The target is an IDEAL domain-containing protein from Plasmodium, possibly just one domain of it. The site is mostly helical, with loops alongside, and mixes aromatic and charged side chains.

Target sequence: MLEINGNEDSSLNEKNTDGRAFFRNARSRLTYEQFNQFLSNIKKLNNHQQKREETLKKAQAIFGEANSDLYEEFKVLISKHS

The binder is an antibody Fv, starting from: VH: DVQLQESGPSLVKPSQTLSLTCSVTGDSVTSDSWSWIRKFPGNRLEYMGYVYFDGDTFYNPSLKSRISITRDTSKNQYYLDLNSVTTEDTATYYCANGLDEYWGQGTLVTVSA VL: DIVLTQSPATLSVTPGNSVSLSCRASQSVSGSLHWYQQKSHESPRLLIKAASERASGIPSRFSGSGSGTDFTLSINSVETEDFGMYFCQQLYTIPVTFGGGTKLEIK

Folding the sequences together gives this model.
Amino acid sequence: MLEINGNEDSSLNEKNTDGRAFFRNARSRLTYEQFNQFLSNIKKLNNHQQKREETLKKAQAIFGEANSDLYEEFKVLISKHS
Amino acid sequence: DVQLQESGPSLVKPSQTLSLTCSVTGDSVTSDSWSWIRKFPGNRLEYMGYVYFDGDTFYNPSLKSRISITRDTSKNQYYLDLNSVTTEDTATYYCANGLDEYWGQGTLVTVSA
Amino acid sequence: DIVLTQSPATLSVTPGNSVSLSCRASQSVSGSLHWYQQKSHESPRLLIKAASERASGIPSRFSGSGSGTDFTLSINSVETEDFGMYFCQQLYTIPVTFGGGTKLEIK
């Protein structure tokens, strides 16, 4: 089970340095719509409504070529936590 | 199926603080960004601000630091505080999720002496 | 802030006819442009997201087009239930901003 979300308690990757730093960086680089689409995408994964492969595909489309380094960081993050 | 519902006073006196609550069901307040939007008489819509899933906030500069948005994860609620209100803050106030796919029904707040 | 200018301010139409509503942005918002319908005493209803994608449950008579600065909402064969206010919204940069609205009314 992947736990990349903003919950403050147990299993929250946002409170760990890697996840927290990644989401702050993503927020600063993405447009408002892109960032919130990305959150929605992760929420579906965390709720078992979407598989990892589809999540990565949608994330790549959201980040686009301009944020490909950010996408590569996300790939590492998601593989590390599930 | 996410649902949002605003609650709070419908009448506030000038110079007081307008405080509203948004209750969220069907989703966790930590799993999205959540916003406050208001509609003035005359149909003008203004995005007031939002809270990110991690608790950081953005406030529309037009509100001149009068605004505070906070949340309570144990109650699955988030809040609007608007300080030092004037009659120009009379509006219908809505809460919404980050992509504005889900809106509350809105609550009319009148600022009047 | 990105200013969205909607025109016309009011559009009178006989049911069964088709209309187009314009939204123009002061700078590019790429495809991050949404359209809402709002009837009296109701919350806004999302019609079109990302310039051209119909939201869930929205009839096919609604369509959106455009990118960059110039966007159009089209309503084919207007029905009596379609009368009300229409707003565009950009989600490209914060603060999120809305257009001034177009009132669609019966002719």

Numbering runs sequentially along each chain. Binder residues are marked VH or VL, and unmarked residues are the target's. The structures and binding effects here, however plausible, are computed rather than measured. Each round is compared with the template, the best design so far, which changes only when a round improves on it.

Assume VH S31D, in CDR-H1, is introduced. Is binding predicted to drop? No, it is predicted to stay level. The serine rests against K43, while the aspartate only grazes it. VH D32 also loses its salt bridge to K43, and VH L99 its contact with Q37. An extra acid near a lysine need not yield an extra ion pair.

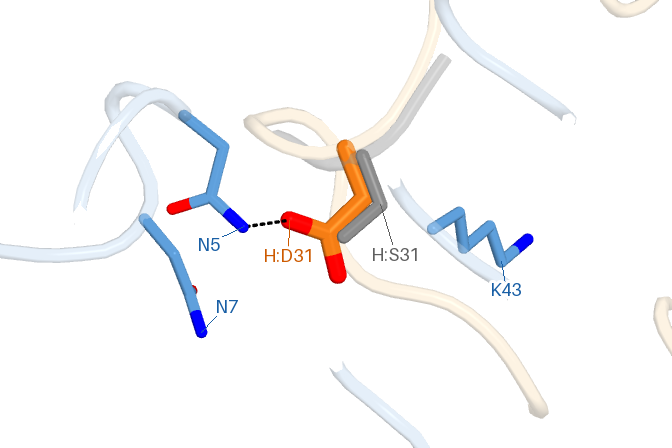
VH S31D near target N5, N7 and K43, with the old side chain gray, the new one orange and target residues blue. Dashes in these pictures mark polar contacts in a single prediction; the text goes by what most predictions agree on, which may be fewer bonds.

Does VH Y52R/D54R/D56L, in CDR-H2, improve predicted binding, or is it a liability? It is a liability, and the variant cannot be placed reliably. In the template, VH Y52 lies against R27 and F35, VH D54 pairs with R27, and VH D56 with R24 and R27. Trading acids for arginine and leucine, with another arginine nearby, probably turns attraction into repulsion.

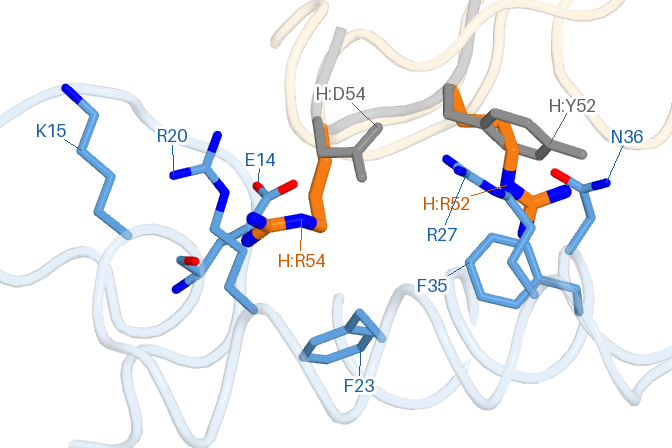
VH Y52R/D54R laid onto the template's pose, near target R20, F23, R27 and F35.

What does VH Y52F/F53L with VL I94M do to predicted affinity? It lowers it, leaving the binding mode uncertain. The original VH rings together cover F23, R27, F35 and L39, and VL I94, in CDR-L3, touches Y32. The replacements are all hydrophobic, so shape or the missing hydroxyl may matter, but their effects cannot be separated.

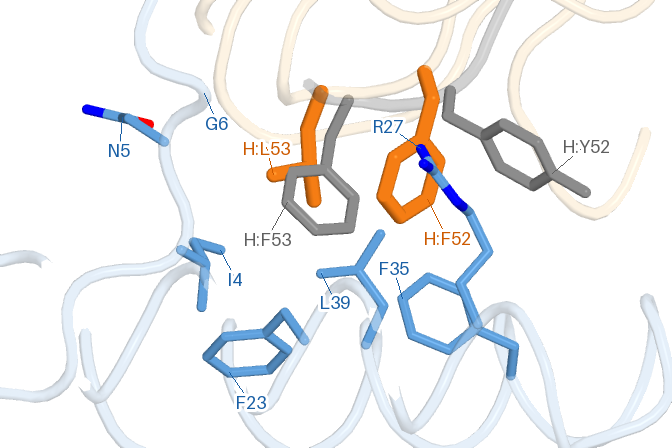
VH Y52F/F53L near target F23, R27, F35 and L39.

True or false: VH Y52E changes predicted binding very little. False; it deteriorates, and no dependable pose emerges. Glutamate could in principle pair with R27, but it likely cannot replace the tyrosine's broad contact with both R27 and F35.

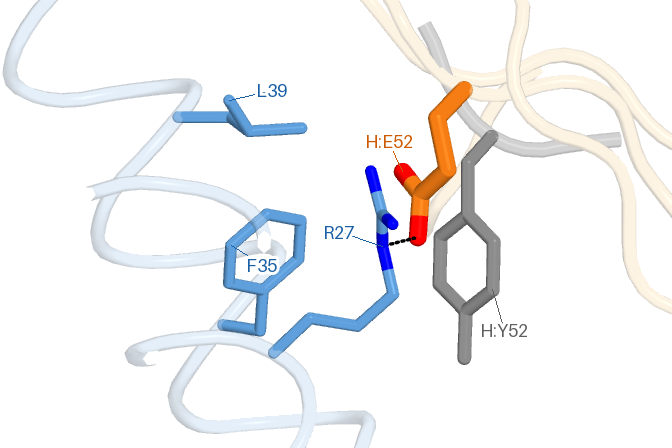
VH Y52E near target R27, F35 and L39.

What would you expect from VH F53Y, in CDR-H2? Expect stronger binding, probably. The ring keeps F35 and L39 and trades F23 for I4 and N5, where a hydroxyl may suit the more polar loop. VH S33 and VH Y52 gain contact with Y32, and VH D54 pairs with R24, although some VL contacts with T31 and E33 go. This becomes the template.

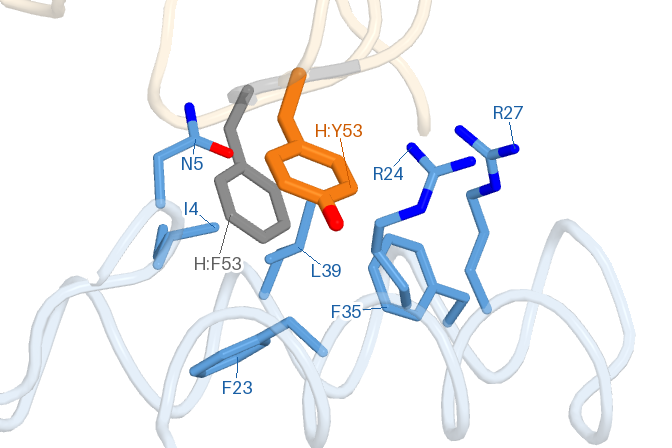
VH F53Y near target I4, N5, F23, F35 and L39.

Assume VH S31G/L99N and VL S32D are introduced. Is binding predicted to drop? Yes, steeply, with no trustworthy pose. The template's VH S31 touches K43, VH L99 in CDR-H3 lies against N36 and Q37, and VL S32 in CDR-L1 hydrogen-bonds to E33. An acid facing E33 and the loss of leucine's bulk are both plausible causes.

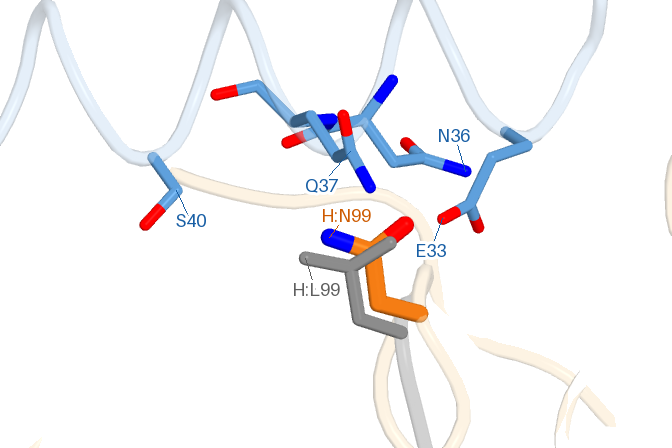
VH L99N near target E33, N36, Q37 and S40.

Does VH D32N, in CDR-H1, help or hurt predicted binding? It hurts badly. The salt bridge to K43 disappears, and the neutral amide only brushes N36, L39 and K43. Lost charge may contribute in this template, but it is an incomplete explanation, since the first round loses the same bridge without evident cost.

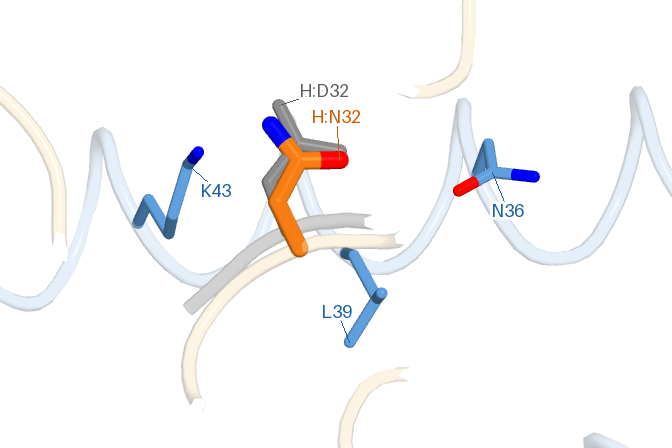
VH D32N near target N36, L39 and K43.

What does VH S31E/Y50F with VL L91N do to predicted affinity? Nothing meaningful; it holds steady. VH E31 contacts I4 instead of K43, and VH F50, in CDR-H2, stays against Y32. VL N91, in CDR-L3, keeps E33 but lets go of Y32. The VH G98 backbone switches its hydrogen bond from Y32 to N36, and VH Y53 leaves L39. In this combination, the hydroxyl of VH Y50 seems dispensable.

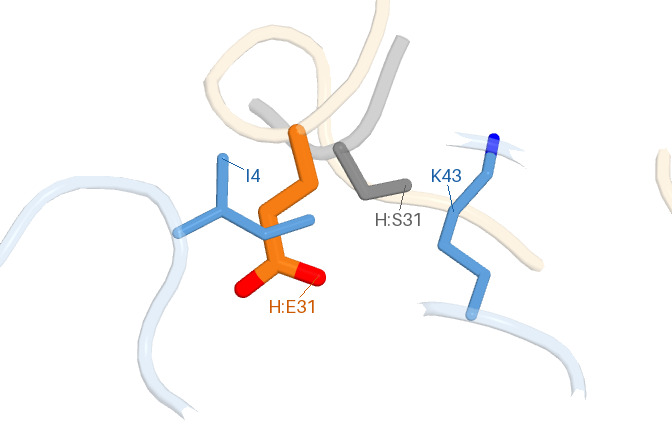
VH S31E near target I4 and K43.

True or false: VH S31W makes little difference to predicted binding. True. The tryptophan adds I4, F23 and I42 to the serine's contact with K43, but the pose shifts. VL regains contacts with T31 and E33, while VH S33 and VH Y52 leave Y32 and VH D56 lies less closely against R27. Gains and losses appear to cancel.

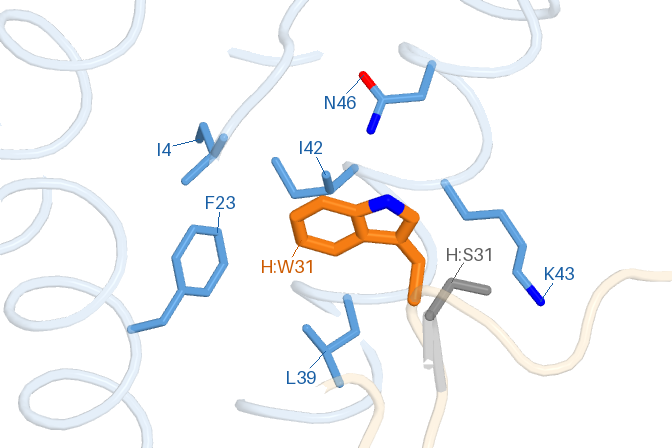
VH S31W near target I4, F23, I42 and K43.

What would you expect from VH S31D/G98N with VL S32K? Expect much weaker binding, most likely, and the pose is unresolved. VH S31D is neutral on the earlier template, so suspicion falls on the others. VH G98, in CDR-H3, bonds to Y32 through its backbone and may have no room for a side chain. Lysine complements E33 in charge but may be too long to stand in for the hydrogen-bonding VL S32.

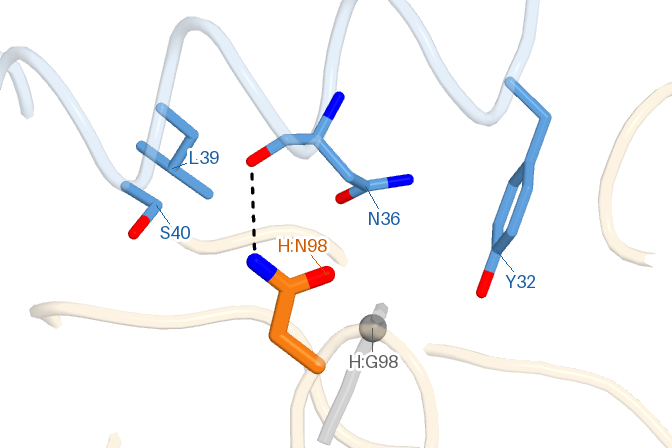
VH G98N near target Y32, N36, L39 and S40.

Assume VH S33N, in CDR-H1, is introduced. Is binding predicted to drop? No, it should stay about level. The amide preserves the serine's hydrogen bond to N36, which may be why it is tolerated. It and VH Y52 lose touch with Y32, and VH D56 loosens against R27, while VL recovers contacts with T31 and E33.

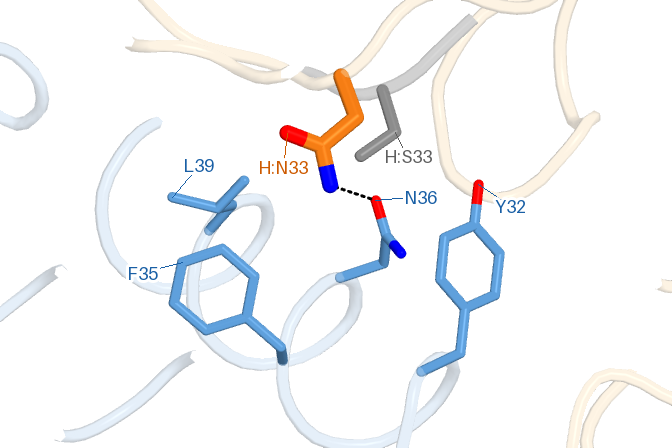
VH S33N near target Y32, F35, N36 and L39.

Does VH S31T/D32N with VL L91V improve predicted binding, or is it a liability? It improves it. Where serine simply touches K43, VH T31 hydrogen-bonds to it through backbone and side chain and also reaches I4. VH N32 again gives up the salt bridge, and VL V91 keeps E33 but not Y32. VH G98 gains a bond to N36, while the links from VH Y47 to Y32, VH Y53 to L39 and VH D54 to R24 lapse.

Threonine's hold on K43 may offset a replacement that is costly alone, though no variant isolates it. All three replacements enter the template.

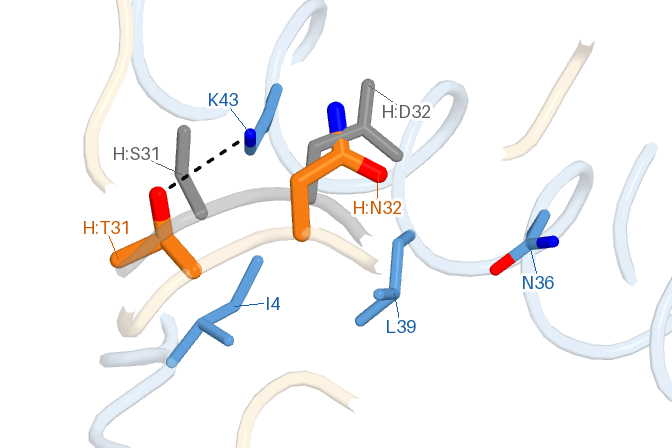
VH S31T/D32N near target I4, N36, L39 and K43.

What does VH T31P/Y52F/D54N do to predicted affinity? It lowers it sharply, and no convincing pose remains. Proline has neither the hydroxyl nor the backbone NH of VH T31, which bonds to K43. Asparagine lacks the charge that pairs VH D54 with R27, and phenylalanine alters the ring lying against R27, Y32 and F35. Any of these could contribute.

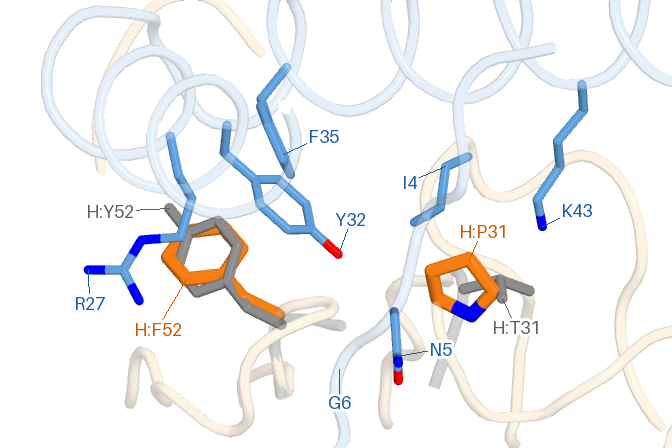
VH T31P/Y52F laid onto the template's pose, near target I4, R27, Y32, F35 and K43.

True or false: VH Y52F alone changes predicted binding very little. False; it weakens. The ring still meets R27 and Y32 but loses F35. The hydroxyl may extend or orient the ring, which would fit the lower outcome of every variant lacking this tyrosine.

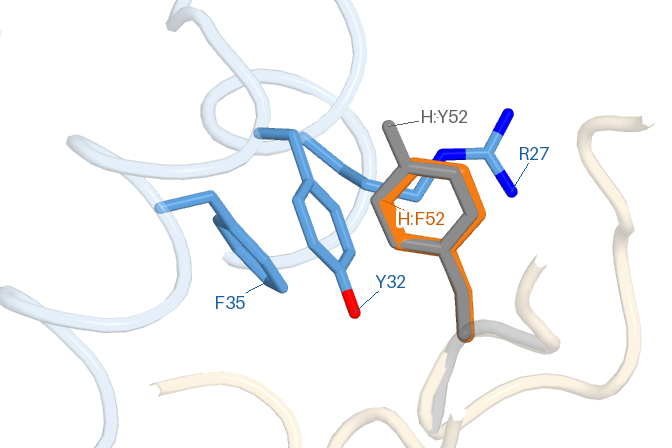
VH Y52F near target R27, Y32 and F35.

What would you expect from VH N32W? Expect far weaker binding, probably, with no settled pose. The asparagine only skims N36, L39 and K43, but light contact does not imply spare room. An indole may crowd the helix or distort CDR-H1.

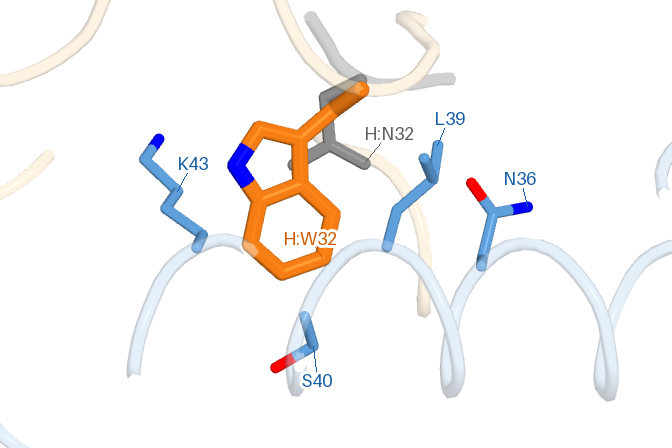
VH N32W near target N36, L39, S40 and K43.

Assume VH Y50R is introduced. Is binding predicted to drop? Yes, greatly, and the complex cannot be modelled with confidence. Tyrosine here sits against Y32, as phenylalanine does in an earlier round. A flexible, charged side chain is probably a poor substitute for that ring.

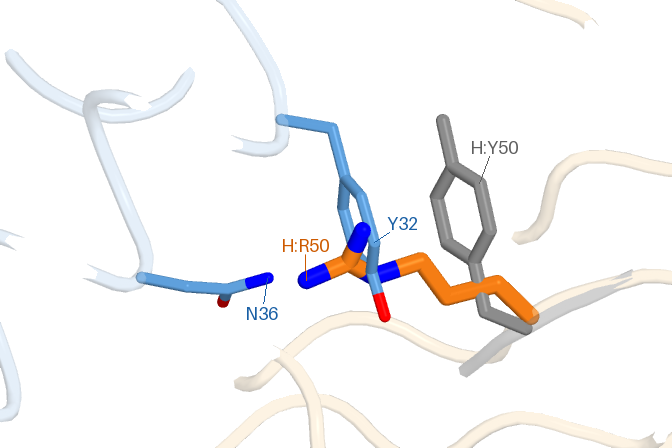
VH Y50R laid onto the template's pose, near target Y32 and N36.

Does VH S33N/F58Y with VL I94E help or hurt predicted binding? It helps. VH N33 keeps the serine's contact with Y32 and hydrogen bond to N36, and adds F35. VH position 58, in CDR-H2, has no lasting target contact with either ring. VL I94 has none in this template, and the glutamate just grazes Y32. Since VH S33N alone is neutral on an earlier template, the contacts do not settle where the gain comes from. All three replacements are kept.

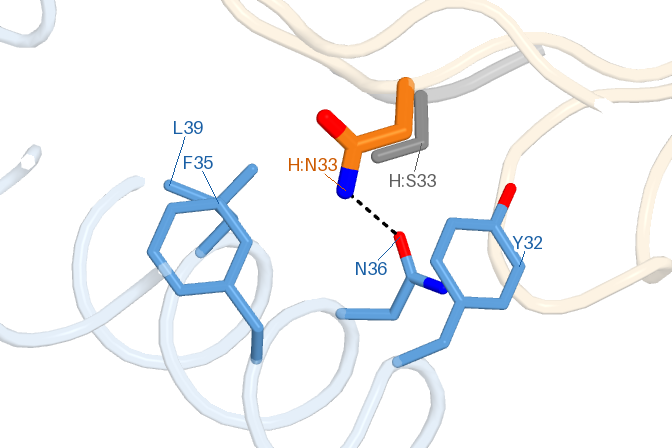
VH S33N near target Y32, F35, N36 and L39.

This design is the best overall. It carries VH S31T/D32N/S33N/F53Y/F58Y and VL L91V/I94E, has a confidently modelled interface, and is predicted to bind far better than the start.

Final sequence: VH: DVQLQESGPSLVKPSQTLSLTCSVTGDSVTTNNWSWIRKFPGNRLEYMGYVYYDGDTYYNPSLKSRISITRDTSKNQYYLDLNSVTTEDTATYYCANGLDEYWGQGTLVTVSA VL: DIVLTQSPATLSVTPGNSVSLSCRASQSVSGSLHWYQQKSHESPRLLIKAASERASGIPSRFSGSGSGTDFTLSINSVETEDFGMYFCQQVYTEPVTFGGGTKLEIK

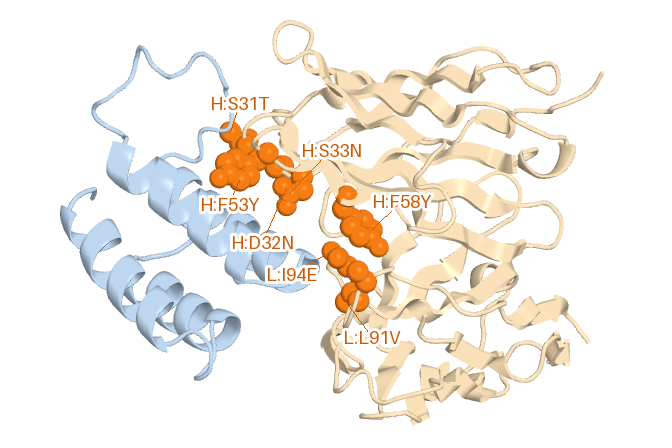
The final complex, with the target pale blue, the binder pale orange and side chains that differ from the start as orange spheres.

The predictions favor an aromatic core in CDR-H2: a ring at VH 50 against Y32, tyrosine at VH 52 against R27, Y32 and F35, and tyrosine at VH 53 reaching from F23 and F35 to the I4–G6 loop. Beside it, acids at VH 54 and 56 meet the basic patch of R24 and R27.

In CDR-H1, they favor VH D27 and VH T31 holding K43, a compact residue at VH 32, and a small hydrogen-bonding side chain at VH 33 for N36. VH G98 and VH L99 cover N36 and Q37, while VL H34 and VL V91 meet E33.

They argue against arginine in the aromatic core, replacing VH Y52, bulk at VH 32, and removing the VH 32 charge on its own. Charge at VL 32 and changes to VH 54, 56, 98 or 99 also warrant caution, though these are tested only in combinations.